# Minibinder design against a protein kinase domain-containing protein

Target sequence: MDFLSKGIILNGKYKILNYVAKSDFSNIYMCEDRQGEKVIIKECYPSEIVMRNSKEVFTEKYKKDFENLKECFWKEKCILEKFLKKSKRRKRKFVDDVVKLVDFFSENGTNYIVTEYFCGVTLKKYILENRIKNGKVRINHILEIFFKIAEVVYKIHKKGIIHCDLKPSNILIDIRGNIRIIDFGASLKKKEKVEFVKVSDGYSPIEIYSEKVEIDERTDVYSLAALLYFMLCGVKVDGAIKRFYKAELEFDREIILGFEKIEKFKEVEEVIKKGLEFDRQKRFGSVREMIEKLRKIFMQS

Starting binder: MESDEEKQEKADKLADIISEAFDIDERRGPIPKSSFNHLFDSLEELAEEFPDNEKLAKVLERFREKKKKN

Computed backbone of the complex, before any changes:
Amino acid sequence: MDFLSKGIILNGKYKILNYVAKSDFSNIYMCEDRQGEKVIIKECYPSEIVMRNSKEVFTEKYKKDFENLKECFWKEKCILEKFLKKSKRRKRKFVDDVVKLVDFFSENGTNYIVTEYFCGVTLKKYILENRIKNGKVRINHILEIFFKIAEVVYKIHKKGIIHCDLKPSNILIDIRGNIRIIDFGASLKKKEKVEFVKVSDGYSPIEIYSEKVEIDERTDVYSLAALLYFMLCGVKVDGAIKRFYKAELEFDREIILGFEKIEKFKEVEEVIKKGLEFDRQKRFGSVREMIEKLRKIFMQS
Amino acid sequence: MESDEEKQEKADKLADIISEAFDIDERRGPIPKSSFNHLFDSLEELAEEFPDNEKLAKVLERFREKKKKN
């Protein structure tokens, strides 16, 4: 079996309750700790290169690749740790909006990341079910959520971290409107170069395809602009490759705005288009710059 | 209106970028399967748009060989 069974105990203290999901490099489990509190455990399991014998994860042909991917789990853990130190400074809103690291351990020949459980749905599901009310897009509600997300991303950037994989499925939202940004597996320190290509169609800018470019905040600016488009329009933009040779970005203004806000929405469209520029030098230089431009649109009276 | 030369320059640039993604896969470890499939599908669409572009054809063959091994 590619994943561990219910009831197995990890690190002497986490009991597997059920298998949640598989990603390209991970098995994800819901577990409970010794106090009965739920946690999420991500097991490094690159299914294309490893196999499982009983509990043990191993490879014969791809030993260097597997060690590299296990090191990526360690790097992800180190990134998540940076956000824990800020939680002790009474800025819980800032820290509470990134998934909290609980533990990291090695077992069964592989590495495990433990995070707190957050009871919510993906932003993707939330938006598809909740963006429309009375036949119109809930633009003020969408902008409120977007600003929460963008402010968290700006704070992540102030820690010198670029997320590199922002998309609706990597953001959780609960019934009270609290958000959590998850999955820092593609994240880099500012000025680092890409080590693994991770592409999320519609959300990944072109620079993440190449190890020749030092990554900065403008990678996440692109992804946030794509996110705002999705939140308003209910569909993702075409990917960066396609838009480069077939560049069209369409907005269904009739559903989004109604008649009263057309001029302000044209300005929002321009913010999205600038954030989605193929050449990162033409994008906003920071998330803060993009946020300030958006806020100004609605401050004019 | 774009000239034929301008269109070929865009296709060449995209072929180079996608080729770099493949080079990373060979040196640093496998691209996630979902990302590889997206790159492959994008490359096939691009090659259909620019059927005479030699760079694209070469990159597409590299991806097809990798896909057969999987």

All structures and effects on binding described here were computed, not measured.

## The two helices

The first variant combined L39E and E45D in helix 2, where Leu39 had rested against target Tyr209 and Glu45 had grazed target Lys242 and Tyr245. By the score it was far inferior to the starting design, which remained the baseline. No reliable pose emerged, perhaps because a charge was poorly tolerated in place of the partly buried leucine.

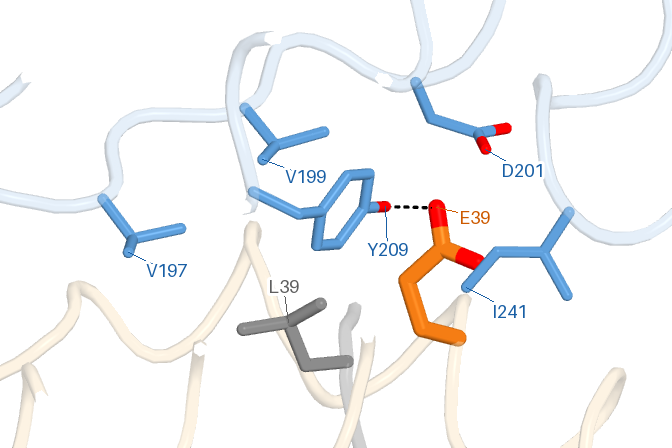
L39E, with the old side chain in gray, the new in orange, and target residues including Asp201 and Tyr209 in blue. These views use one predicted model apiece and draw its polar contacts as dashes; the text goes by what most predictions agree on, which may be fewer bonds.

A21E, I24L and S42M altered Ala21 and Ile24, both touching target Val197, and Ser42, beside target Ile241. This variant was far inferior. Glu21 hydrogen-bonded to target Ser210, but binder Glu20 lost its own bond there and Leu24 found no lasting partner. Met42 stayed on target Ile241. The larger residue at 21 may have disturbed the seating of helix 1.

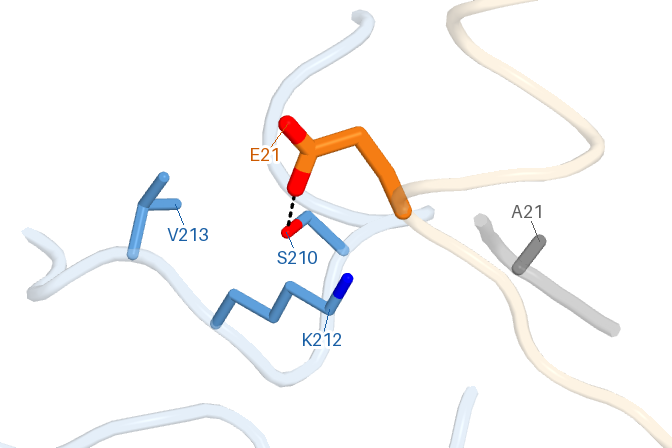
A21E near target Ser210 and Lys212, with the old binder laid onto the new pose.

L14F, R28M and E49Y replaced a leucine among target Ile241, Phe244 and Phe278, an arginine paired with target Glu211, and a glutamate paired with target Lys246. The score placed the result far below the baseline. Both salt bridges vanished, and Phe14 exchanged target Phe244 for Ile206; either loss could have contributed.

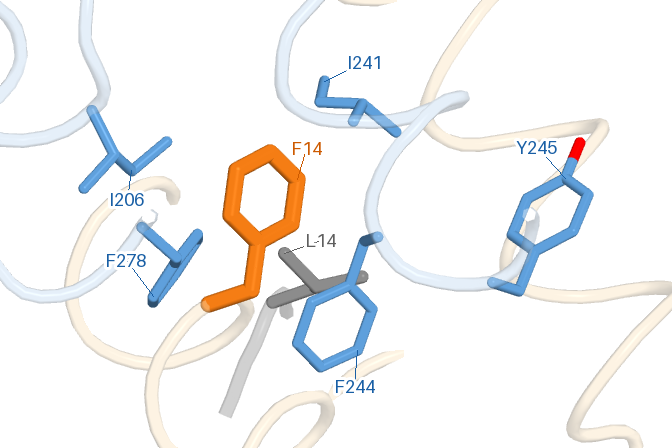
L14F among target Ile206, Ile241, Phe244 and Phe278.

S35T and L39V changed Ser35, hydrogen-bonded to the backbone of target Val199, and Leu39, against target Tyr209. The pair was superior by the score and became the baseline. Thr35 kept the bond and also reached target Val197 and Lys198, while Val39 only brushed target Tyr209. Threonine's extra methyl group plausibly improved packing, though neither change was tried alone.

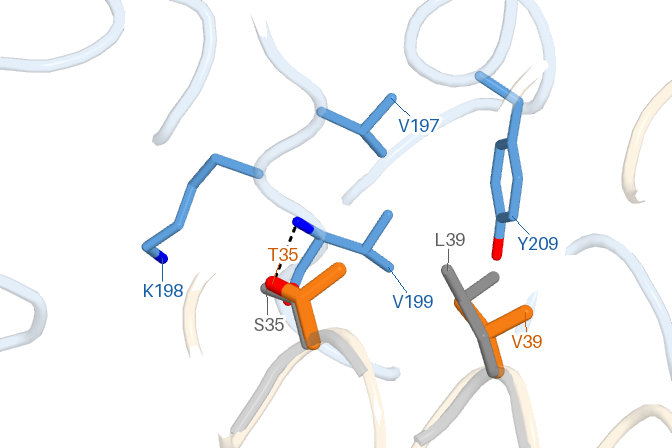
S35T and L39V with target Val197, Lys198, Val199 and Tyr209.

I17V and A21G shortened Ile17, which lay on target Ile206 and Tyr209, and Ala21, on target Val197 and Tyr209. The variant proved inferior. Val17 retained its partners, but Gly21 made only faint contacts. Reduced hydrophobic bulk or glycine's poor helix propensity could explain the decline.

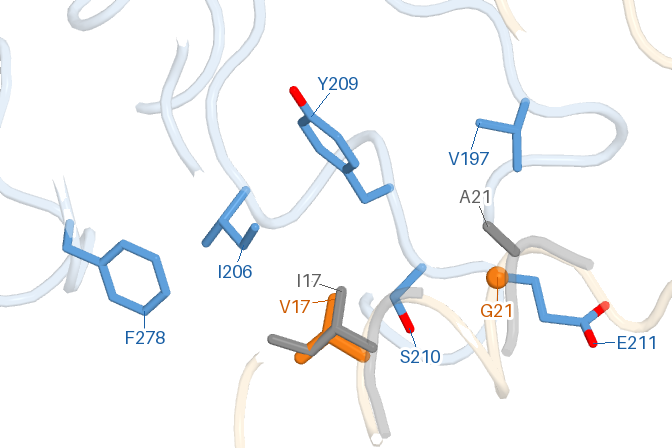
I17V and A21G with target Val197, Ile206 and Tyr209.

Next came A21R, P32M and E49V. Ala21 had touched target Val197 and Tyr209, loop residue Pro32 had sat on target Asp24 and Phe25, and Glu49 had bridged to target Lys246. The result was far inferior. Arg21 bonded to the backbone of target Tyr209, but Met32 moved to target Val197 and Val49 could not form the bridge. Several useful contacts were probably lost at once.

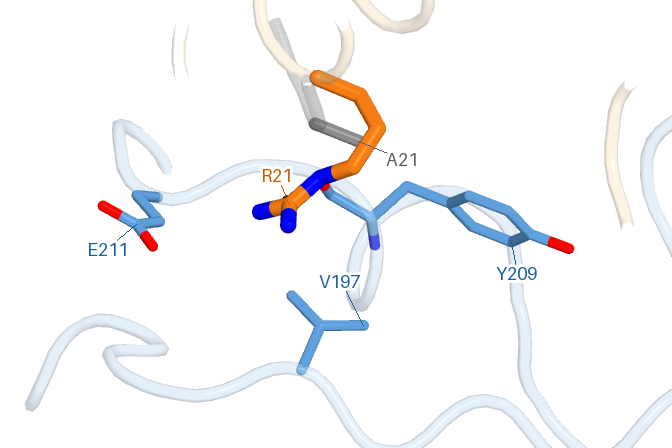
A21R beside target Val197, Tyr209 and Glu211.

K13M and L14M changed two helix 1 residues lying against target Phe244. By the score, the pair was inferior. Both methionines still touched that ring, but Met14 exchanged target Tyr245 for Ile206, and binder Lys10 lost its bond to the target backbone. Leucine's shape may have suited this hydrophobic patch better.

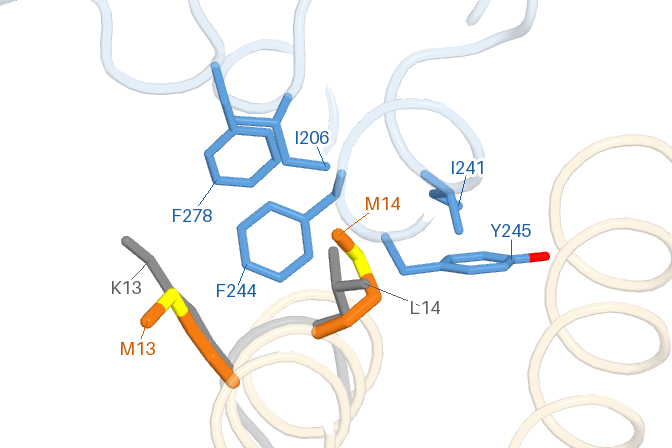
L14M and K13M with target Ile206, Ile241, Phe244 and Tyr245.

In helix 2, H38R and S42M replaced His38, against target Val199 and Asp201, and Ser42, against target Ile241. This combination scored as far inferior. The binder could not be placed with confidence, so crowding by the two longer side chains was only a possible explanation.

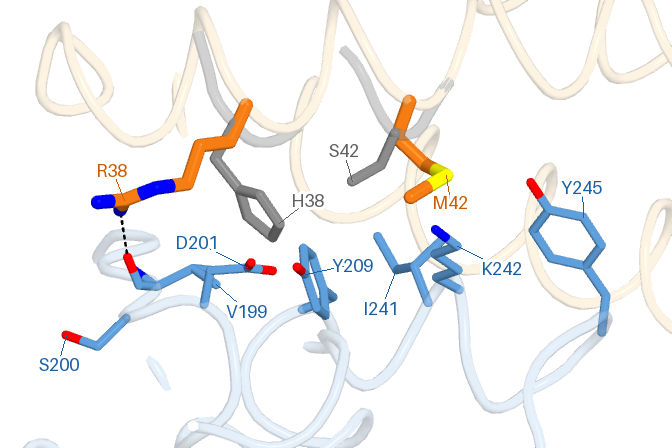
H38R and S42M with target Val199, Asp201 and Ile241.

## The connecting loop and its flanking helices

D25N, P30I and L46M came together. Asp25 had no stable partner, Pro30 touched target Ile49 and Asp65, and Leu46 lay on target Tyr245. The variant was superior, and all three changes joined the baseline. Asn25 hydrogen-bonded to the backbone of target Val197, Ile30 settled among target Phe25, Asn68, Leu69 and Phe196, and Met46 added target Ile241. A new hydrogen bond and more buried hydrophobic surface may both have helped.

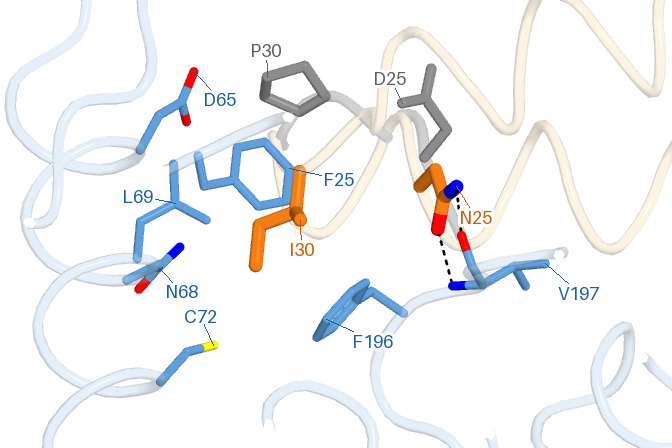
P30I and D25N with target Phe25, Leu69, Phe196 and Val197.

E2L changed Glu2, which made no regular target contact, and I17V shortened the isoleucine on target Ile206 and Tyr209. The score rated this variant inferior. Leu2 skimmed target Tyr245, and Val17 kept the same neighbors. Having appeared in two inferior variants, I17V was the likelier cause, possibly through looser packing.

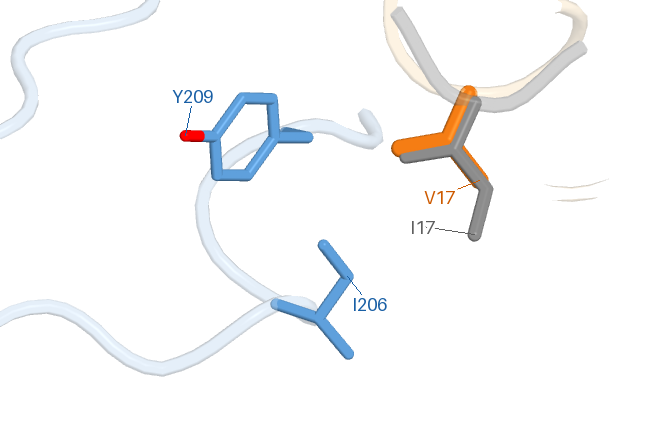
I17V against target Ile206 and Tyr209.

K10I and A21G replaced Lys10, bonded to the backbone of target Phe244, and Ala21, on target Val197 and Tyr209. The result was about level with the baseline and was not carried forward. Ile10 lay against target Phe244 and Tyr245, while Gly21 formed a backbone hydrogen bond with target Tyr209. These gains may have offset the lost bond and methyl group.

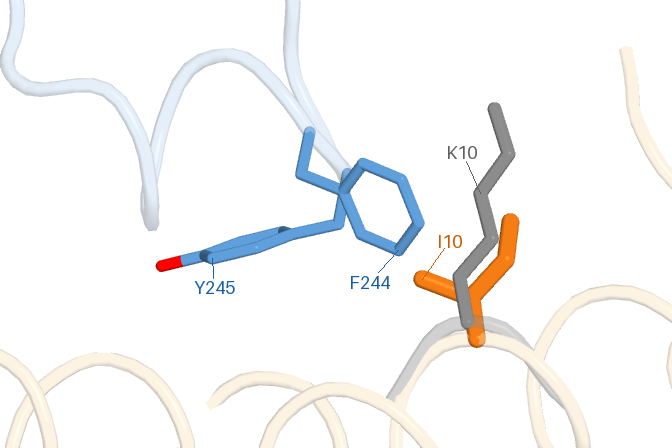
K10I beside target Phe244 and Tyr245.

P32Y and S34K changed Pro32, nestled among target Asp24, Phe25, Phe196 and Lys198, and Ser34, hydrogen-bonded to target Asp24. The variant was far inferior by the score. Tyr32 lay on target Phe196 and Val197, Lys34 scarcely reached target Glu48, and the pose shifted, costing helix 1 contacts with target Tyr209 and Ile241. The original pair probably helped position the whole binder.

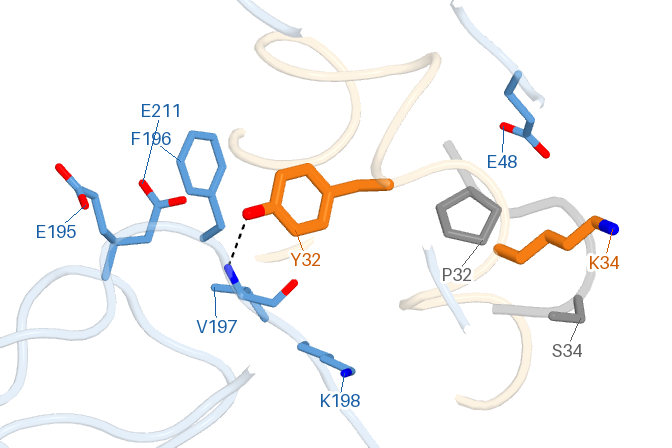
P32Y and S34K near target Glu48, Phe196 and Val197, with the old binder overlaid on the new pose.

A11G, at a position without persistent target contact, accompanied the reversions I30P and M46L. Ile30 had occupied the patch around target Phe25 and Leu69, and Met46 had touched target Ile241 and Tyr245. This set came out inferior. Leu46 kept both partners, whereas Pro30 returned to target Ile49 and Asp65. That suggested a benefit from Ile30, although Gly11 might also have destabilized helix 1.

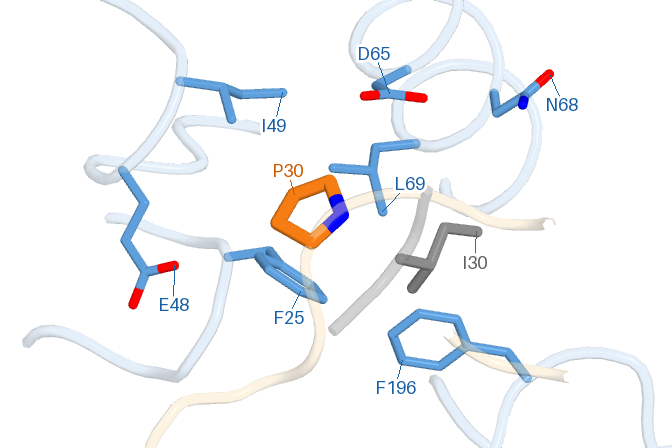
I30P with target Phe25, Ile49, Asp65, Leu69 and Phe196.

I31Y, P32R and E49A altered Ile31, lightly touching target Phe25, Pro32, on that ring and its neighbors, and Glu49, paired with target Lys246. A far inferior score followed. Tyr31 reached target Phe25 and Phe196, but Arg32 merely brushed target Glu48 and Ala49 had no salt bridge. The new aromatic contacts apparently could not compensate.

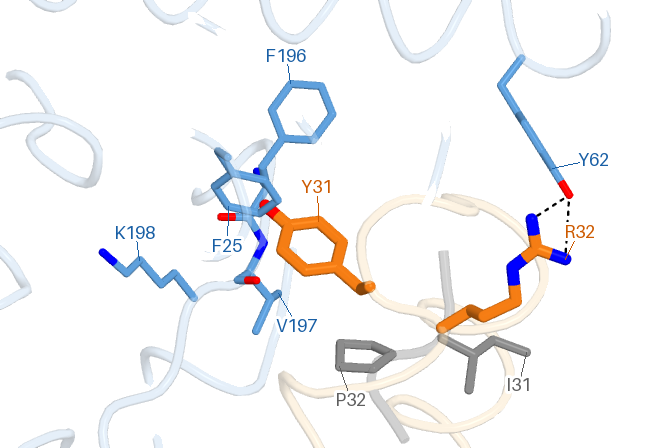
P32R and I31Y near target Phe25, Phe196 and Lys198, with the old binder superimposed on the new pose.

G29I and E49N replaced Gly29, which grazed target Asp65, and Glu49, against target Tyr245 and Lys246. The pair was far inferior to the baseline. Ile29 met target Phe196, while Asn49 kept target Tyr245 but lost the salt bridge. Either the missing charge or a loop conformation that needed glycine could have been responsible.

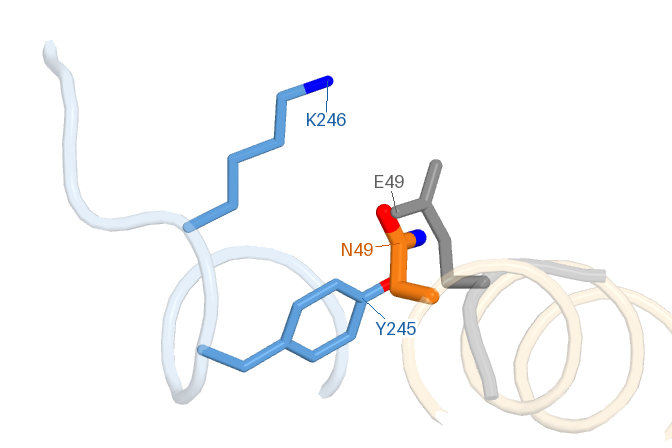
E49N beside target Tyr245 and Lys246.

## The whole interface

The best design overall carried D25N, P30I, S35T, L39V and L46M. It was superior to the start by the score, and its interface was predicted with confidence.

Final binder: MESDEEKQEKADKLADIISEAFDINERRGIIPKSTFNHVFDSLEEMAEEFPDNEKLAKVLERFREKKKKN

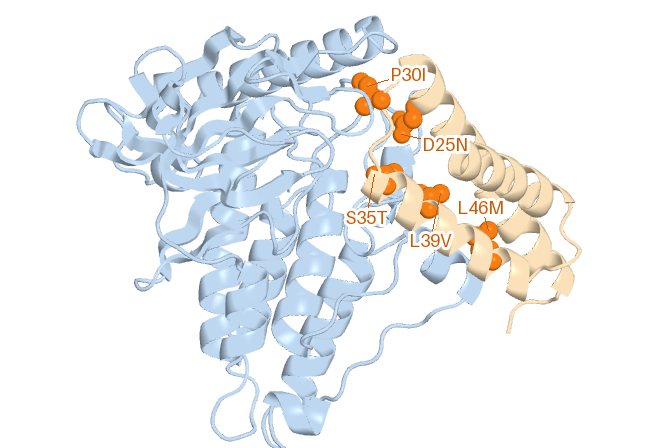
The final complex, with the target in pale blue, the binder in pale orange, and side chains differing from the start as orange spheres.

The predictions favored an aliphatic face on helix 1, with Leu14, Ile17 and Ile18 covering target Ile206, Tyr209, Ile241 and Phe244. Further along, they favored a small residue at 21, Ile24 against target Val197, and an amide at 25 bonding to that valine's backbone. In the loop, hydrophobic Ile30 and rigid Pro32 suited target Phe25 and Phe196. Helix 2 did best with hydroxyl side chains at 34 and 35 for target Asp24 and Val199, hydrophobic residues at 39 and 46, and an acid at 49 for target Lys246.

Because changes always came in groups, each preference remained an inference. The predictions weighed most consistently against replacing binder Pro32 or Glu49, since every such variant was far inferior. They also disfavored variants with long charged residues at binder position 21, methionine at 42, valine at 17, phenylalanine or methionine at 14, or glutamate at 39.